Q: The target is a RICIN domain-containing protein from Streptomyces phaeochromogenes, possibly just one domain of it. Its sequence is: MATACWGMSPAMAAMSKPVGNGFYEIRAQHSDKCLDVAHKSQAHRANVIQGTCVGGLNQQWRIVLVSDGRFQIRARHSDMCLDVAHKTMAHAGDVIQGTCSTDRNATNQHWFMNGENTGTIEFRPADQQYVPAERRFVQIRATHSGMCLDVKHRGTAHLTDVVQGTCRPLGAPAGTNQMWRFVPVP

The starting design is a 65-residue minibinder: SLEQEIRNVEIRLKGLKSILRSLKRHLRKVKSDRKESKKVRKVIRRVKRMIRRLERKLRRLRRRQ

Computed backbone of the complex, before any changes:
Amino acid sequence: MATACWGMSPAMAAMSKPVGNGFYEIRAQHSDKCLDVAHKSQAHRANVIQGTCVGGLNQQWRIVLVSDGRFQIRARHSDMCLDVAHKTMAHAGDVIQGTCSTDRNATNQHWFMNGENTGTIEFRPADQQYVPAERRFVQIRATHSGMCLDVKHRGTAHLTDVVQGTCRPLGAPAGTNQMWRFVPVP
Amino acid sequence: SLEQEIRNVEIRLKGLKSILRSLKRHLRKVKSDRKESKKVRKVIRRVKRMIRRLERKLRRLRRRQ
Repeated sequence: MATACWGMSPAMAAMSKPVGNGFYEIRAQHSDKCLDVAHKSQAHRANVIQGTCVGGLNQQWRIVLVSDGRFQIRARHSDMCLDVAHKTMAHAGDVIQGTCSTDRNATNQHWFMNGENTGTIEFRPADQQYVPAERRFVQIRATHSGMCLDVKHRGTAHLTDVVQGTCRPLGAPAGTNQMWRFVPVP
Repeated sequence: SLEQEIRNVEIRLKGLKSILRSLKRHLRKVKSDRKESKKVRKVIRRVKRMIRRLERKLRRLRRRQ
């Protein structure tokens, strides 16, 4: 439960949560680290990693509804897209920052979310985005493969690669490296 | 696989229906603001069209099962 800054009792209120600036940290459940474009790179094909959350723009993302329940996930610093390299169908296929395409068939840059109790996605009026509720962990699945955004080998270290991986069942204890929450950036 | 494709479409459809519910709640909050309510209604219509397209796709996939 979010703690109010204004002395309101945490036991009582429908808590007023700040609507963020339209960007989100995307944090892995197992490590509480951030989805991160390595080295703040501006390059097409830059590596995407799990990084210690430090508030960098390369760790902040906006979520854009593209079509039919699919989303682009765009890095704040570069406005580029979370992308499965070469549209690979392989487990452990690289996840990169890629130039965003307007092609409906660029399904390796399109993602959908799956979570316990509906995979709830909320319209947020201030930022006009559609994200899961902050406290909910979800799989983030690539549309072309149906595979999960995955911290490789369940690594907990800063700089661990993020890949596309075969999805574990929801709720599996060994699957928390494929479960993500969206934290509004104030 | 066909089973995985069906499941993925079901997941996407659930997400869109969740978005629609959220938009309807927002519409109730802004009903007296003529400009905002007009924008929200336009988005609602677009989301409803997306839902219908996915429902048709889901029916087609299930017939192949």

What is the site like?

A: It consists mostly of strands, with adjoining loops. The target offers hydrophobic surface at Phe112, Ile121, Phe123 and Tyr130, alongside charged Asp68, Arg70 and Arg141. Two binder helices lie against it. All structures and outcomes here are computed predictions, untested by experiment.

Q: The first step combines p.Arg12Phe and p.Gly15Ile. What happens?

A: Both sit in the binder's first helix. Arg12 hydrogen-bonds to the target's Asp68 backbone and rests against Phe112 and the similarly charged Arg70, while Gly15 grazes target Ile121. The pair is predicted to weaken binding greatly. No reliable pose emerges; added bulk may crowd the interface, but neither mutation can be blamed alone.

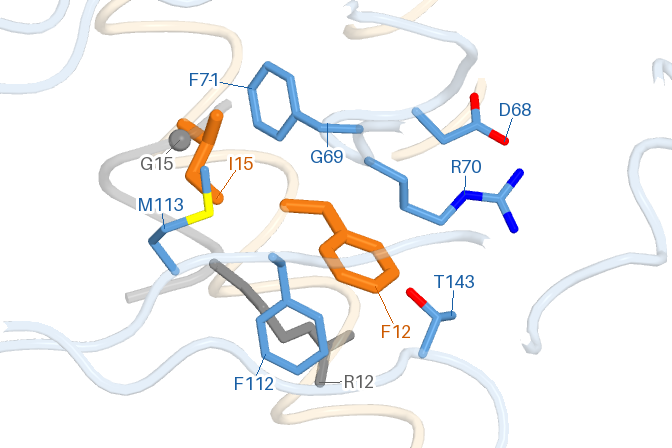
Mutations p.Arg12Phe and p.Gly15Ile near target Asp68, Arg70 and Phe112, with old side chains gray, new ones orange and target residues blue. Here and below, any dashes link polar atoms that lie close in one sampled model; some don't hold up in repeat predictions, and the text doesn't count them.

Q: What about p.Ser22Asp with p.Arg53Ala?

A: Binder Ser22 touches target Glu122 and hydrogen-bonds to the Phe123 backbone. Arg53, in the second helix, forms a salt bridge with target Asp68. This variant ranks far lower and cannot be placed confidently. Repulsion from Glu122 and loss of the salt bridge could both contribute.

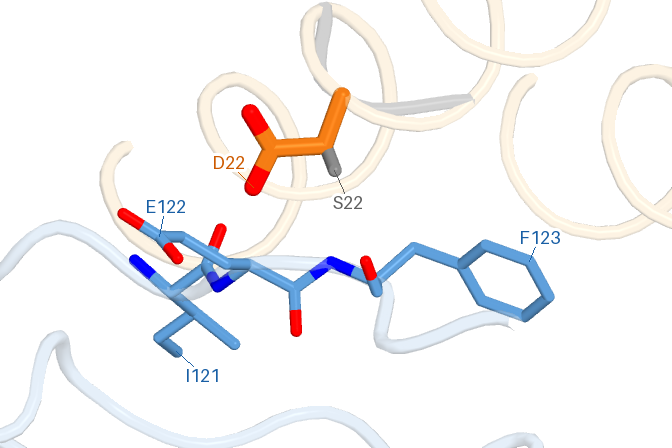
Mutation p.Ser22Asp, overlaid on the earlier pose, beside target Ile121, Glu122 and Phe123.

Q: And p.Arg46Asn with p.Met50Ile?

A: On the second helix, Arg46 brushes target Val66, and Met50 lies against target Leu65 and Asp68. The step is predicted to be strongly deleterious. Asn46 has no stable contact, and Ile50 keeps only Asp68, perhaps lacking methionine's reach. Elsewhere, binder Lys14 gains a hydrogen bond to the target's Gly115 backbone, while binder Arg53 approaches another positive charge, target Arg104.

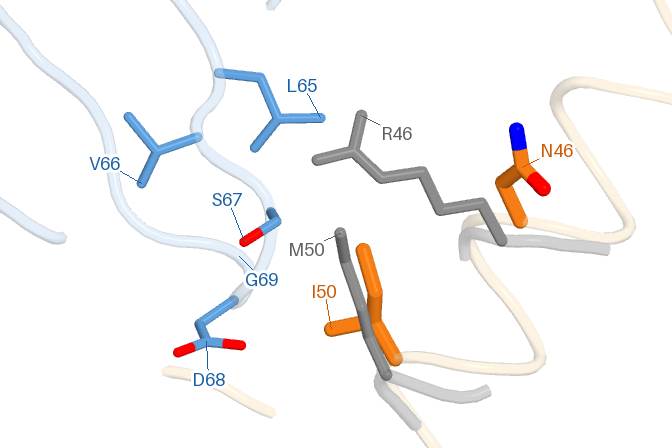
Mutations p.Met50Ile and p.Arg46Asn with target Leu65, Val66 and Asp68.

Q: How does p.Arg12Phe fare with p.Met50Gln?

A: Both original residues contact target Asp68, with Arg12 also meeting Arg70 and Phe112, and Met50 meeting Leu65. The variant is far inferior by the score. It has no dependable pose, so contacts cannot separate the two effects.

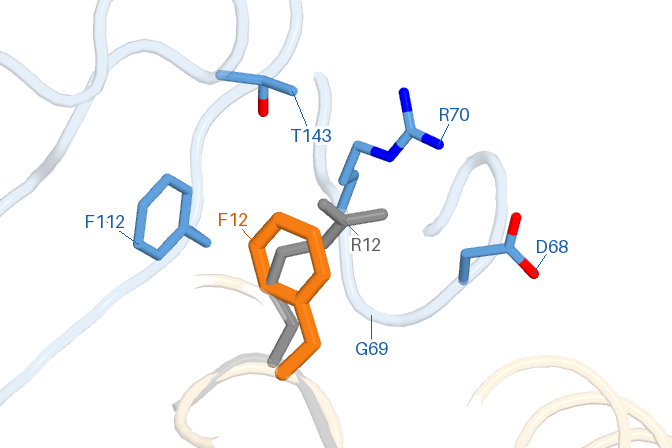
Mutation p.Arg12Phe among target Asp68, Arg70 and Phe112.

Q: What comes of p.His26Asn and p.Arg46Glu?

A: Binder His26 rests on target Pro125, and Arg46 skims target Val66. The pair ranks lower, and the binder adopts a different pose. Asn26 hydrogen-bonds to the target's His144 backbone, and Glu46 forms a salt bridge with target Arg141. These contacts apparently do not make up for leaving the original arrangement.

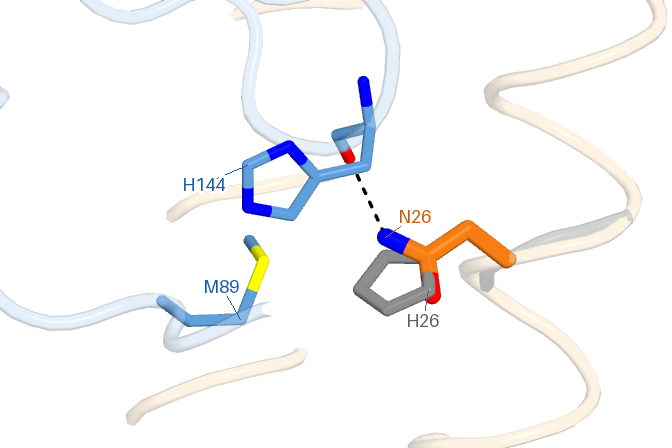
Mutation p.His26Asn near target Met89 and His144, with the old binder overlaid on the new pose.

Q: What does p.Leu16Phe do alone?

A: Leu16, in the first helix, sits against the target's loop at Asp68 and Gly69. Replacing it is expected to reduce affinity sharply. No convincing pose remains, possibly because a rigid aromatic ring cannot fit so close to the loop.

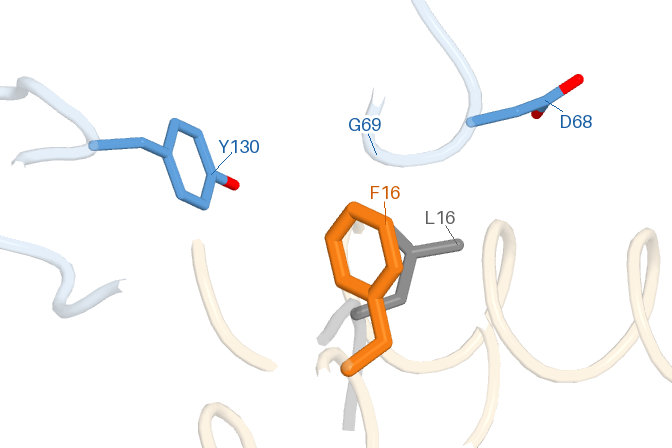
Mutation p.Leu16Phe beside target Asp68, Gly69 and Tyr130.

Q: And p.Ile19Trp?

A: Binder Ile19 nestles among target Phe71, Ile121 and Tyr130. Tryptophan ranks far lower, leaving the placement uncertain. This hydrophobic patch probably needs a matching shape, and tryptophan may be too large.

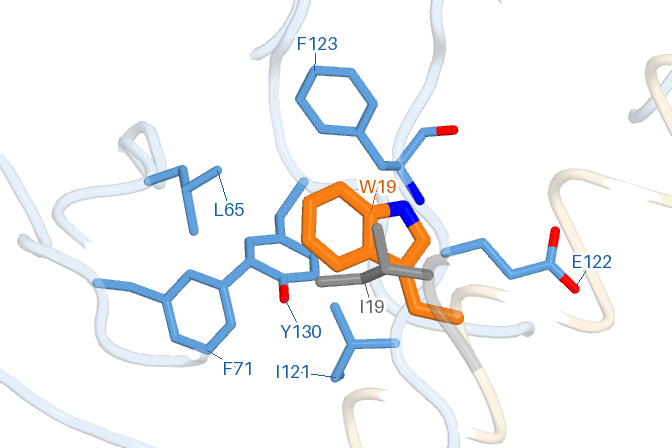
Mutation p.Ile19Trp with target Phe71, Ile121 and Tyr130.

Q: What about p.Arg7Glu?

A: Arg7, early in the first helix, has no consistent target contact. The charge reversal is predicted to strengthen binding, and this variant replaces the starting design as the current lead. Glu7 only grazes target Arg141, so direct contacts explain little. A negative charge may simply suit the neighborhood of that arginine better.

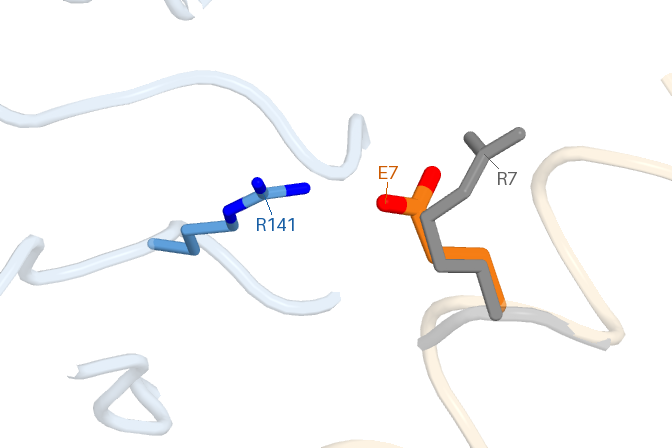
Mutation p.Arg7Glu near target Arg141.

Q: With Glu7 carried forward, what do p.Arg12Gly and p.Leu23Val do?

A: Binder Arg12 still meets target Asp68, Arg70 and Phe112, and Leu23 leans on target Phe123. Together the mutations are predicted to be highly deleterious. Gly12 makes no lasting contact, while Val23 retains Phe123. Binder Ile19 regains target Phe71, a contact absent in the current lead, and Arg46 hydrogen-bonds to the target's Leu65 backbone. Glycine may cost packing and helix stability, though its effect is not isolated.

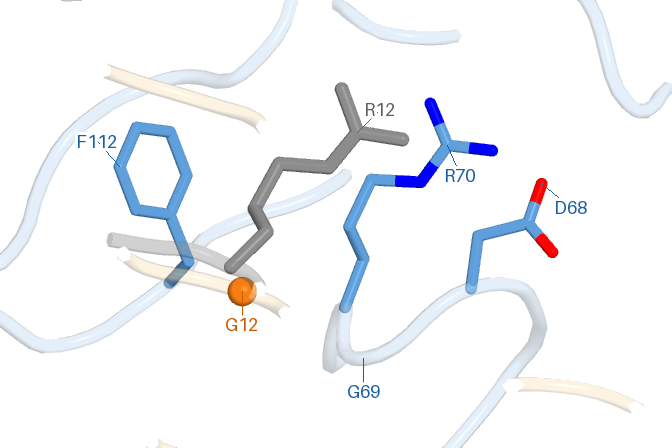
Mutation p.Arg12Gly beside target Asp68, Arg70 and Phe112.

Q: How does p.Ile19Gln compare?

A: In the current lead, Ile19 contacts target Ile121 and Tyr130. Glutamine is expected to reduce affinity greatly, and gives no trustworthy pose. Taken with tryptophan, this suggests that the position needs both nonpolar character and moderate size.

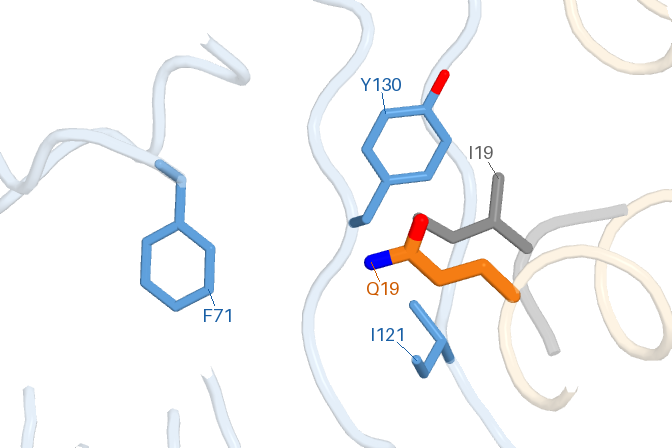
Mutation p.Ile19Gln among target Phe71, Ile121 and Tyr130.

Q: And p.Arg12Glu by itself?

A: Binder Arg12 lies near the target's positive Arg70 while touching Phe112 and bonding to the Asp68 backbone. Reversing its charge is predicted to weaken binding severely. The pose becomes unreliable. Glutamate could in principle pair with Arg70, but repulsion from Asp68 may outweigh that.

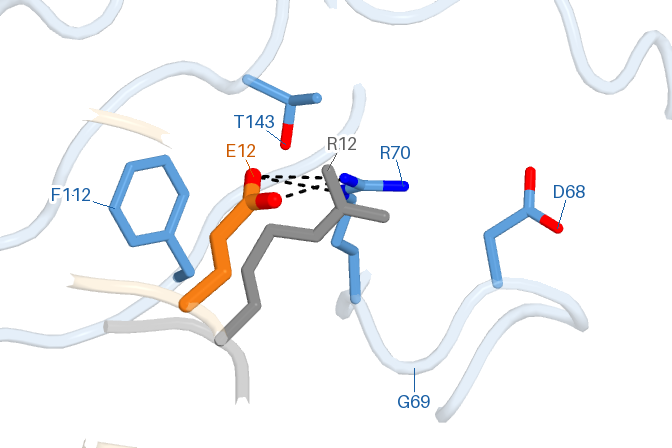
Mutation p.Arg12Glu with target Asp68, Arg70 and Phe112.

Q: What happens with p.Asn8Val?

A: Binder Asn8 rests against target Phe112. The variant is inferior by the score. Valine touches the same ring, so the contacts do not explain the difference.

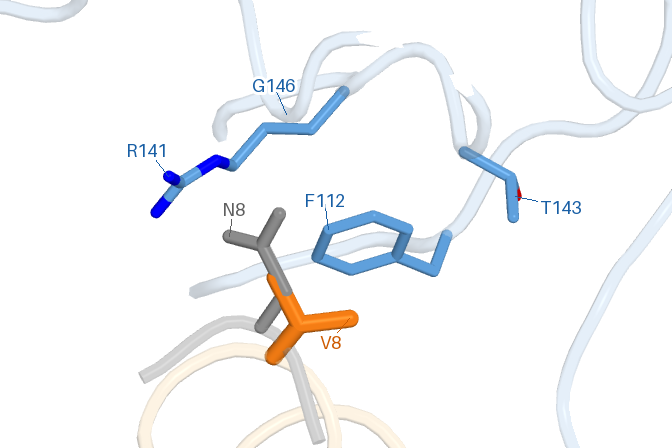
Mutation p.Asn8Val near target Phe112 and Arg141.

Q: What about p.Lys14Arg with p.Val43Gln?

A: In the current lead, Lys14 hydrogen-bonds to the target's Gly115 backbone, and Val43, on the second helix, just reaches target Tyr130. The pair is predicted to be beneficial and becomes the current lead. Arg14 only brushes target Asn114, but Gln43 lies against target Phe123 and hydrogen-bonds to Gln128 and Tyr130. Binder Arg46 also gains a hydrogen bond to the target's Leu65 backbone. Glutamine's reach and amide group offer a plausible explanation, although neither mutation is tested alone.

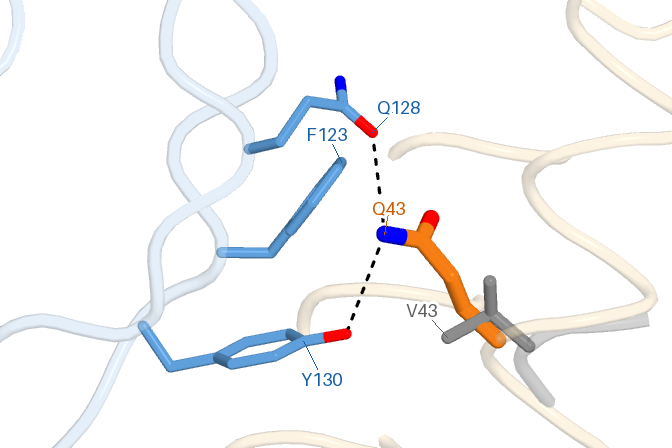
Mutation p.Val43Gln beside target Phe123, Gln128 and Tyr130.

Q: Building on that, what do p.Ile11Arg and p.His26Asn do?

A: Binder Ile11 contacts target Phe112 and Asn114; farther along the helix, His26 contacts target Phe123 and Pro125. This step ranks far lower, with no well-defined pose. Exchanging a compact hydrophobic side chain for a long charged one, and a ring for a small amide, may disturb packing at both spots.

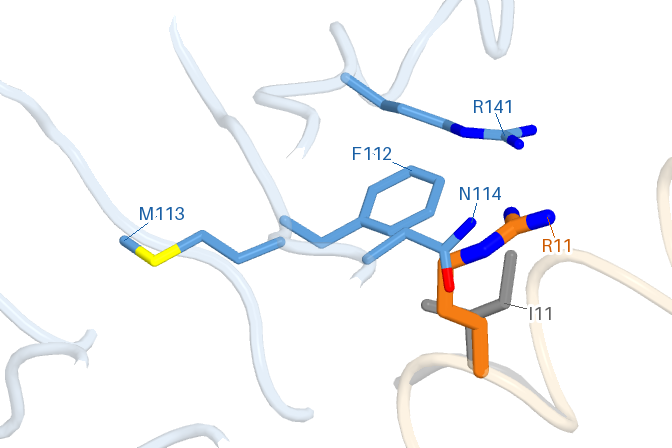
Mutation p.Ile11Arg, overlaid on the earlier pose, near target Phe112, Asn114 and Arg141.

Q: And p.Arg12Leu with p.Leu54Ala?

A: Both original residues meet target Asp68, Arg12 through its hydrogen bond and Leu54 through packing from the second helix. Predicted binding weakens greatly. Leu12 touches target Gly69, Ala54 has no persistent contact, and binder Gln43 loses its bond to target Gln128. The two shorter side chains may together loosen the hold on the Asp68 loop.

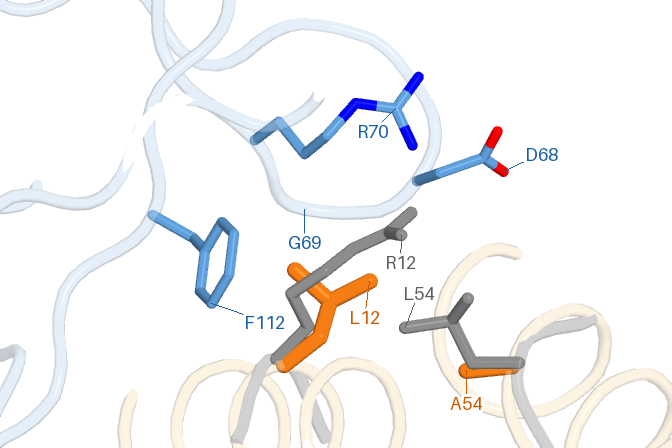
Mutations p.Arg12Leu and p.Leu54Ala with target Asp68, Gly69, Arg70 and Phe112.

Q: How does p.Ser18Ala fare?

A: Binder Ser18 sits against target Gly119 and hydrogen-bonds to the backbone of Thr120 and Ile121. Alanine is expected to reduce affinity. It keeps the Gly119 contact but lacks the hydroxyl needed for those bonds, which likely accounts for the drop.

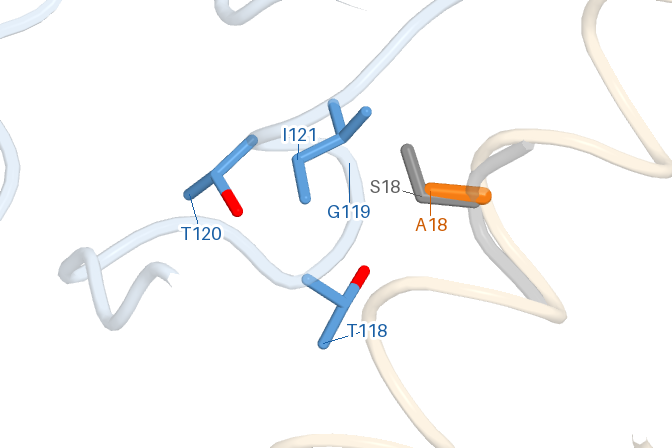
Mutation p.Ser18Ala beside target Gly119, Thr120 and Ile121.

Q: What about p.Arg12Gln with p.Arg21His?

A: Binder Arg12 has its contacts with target Asp68, Arg70 and Phe112, while Arg21 lightly touches target Thr118 and Gly119. The pair is predicted to be about neutral, so the current lead stays. Gln12 rests on target Gly69 and Phe112, His21 has no regular contact, and binder Arg46 loses its bond to target Leu65. Arginine's hydrogen bond thus seems dispensable, at least in this pairing, perhaps because glutamine preserves packing on Phe112 without bringing a charge.

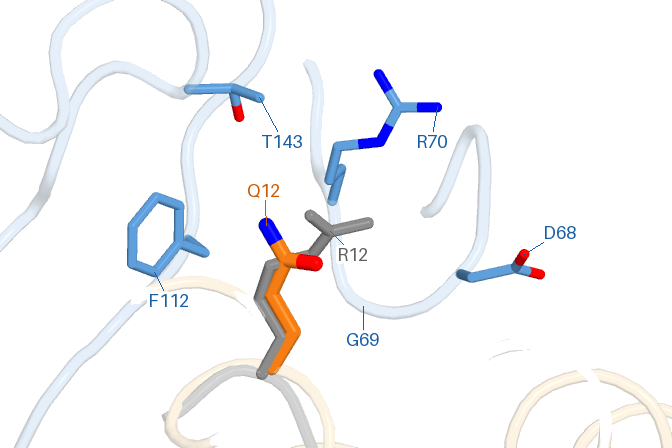
Mutation p.Arg12Gln among target Asp68, Gly69, Arg70 and Phe112.

Q: Which design comes out best overall?

A: The one carrying p.Arg7Glu, p.Lys14Arg and p.Val43Gln. It ranks far higher than the start, and its interface is predicted with confidence: SLEQEIENVEIRLRGLKSILRSLKRHLRKVKSDRKESKKVRKQIRRVKRMIRRLERKLRRLRRRQ

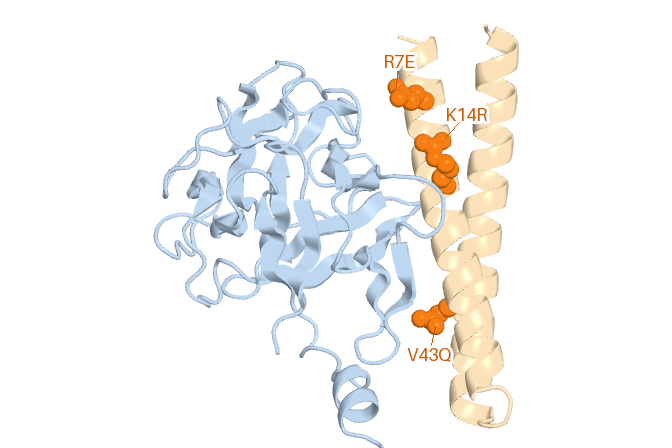
The final complex, with the target pale blue, the binder pale orange and the side chains from p.Arg7Glu, p.Lys14Arg and p.Val43Gln as orange spheres.

Q: So what does this target want from a binder?

A: The predictions favor moderately sized aliphatic side chains along the first helix, most clearly Leu16 against the target's Asp68 loop and Ile19 against its Ile121 and Tyr130. Single mutations also support a small hydroxyl at binder position 18 for bonding to the target backbone, asparagine over valine at 8, and glutamate over arginine at 7. Position 12 suits arginine and appears to tolerate glutamine, both polar and long enough to reach target Phe112.

Other preferences rest on paired mutations and are less certain. Binder Ile11 covers target Phe112, while Ser22, Leu23 and His26 gather around target Phe123. On the second helix, the favored design has Gln43 bonding to target Gln128 and Tyr130, with hydrophobic Met50 and Leu54 and positive Arg53 around target Asp68.

The predictions argue against phenylalanine at binder position 16, bulky or polar replacements at 19, a negative charge at 12, and removing the hydroxyl at 18.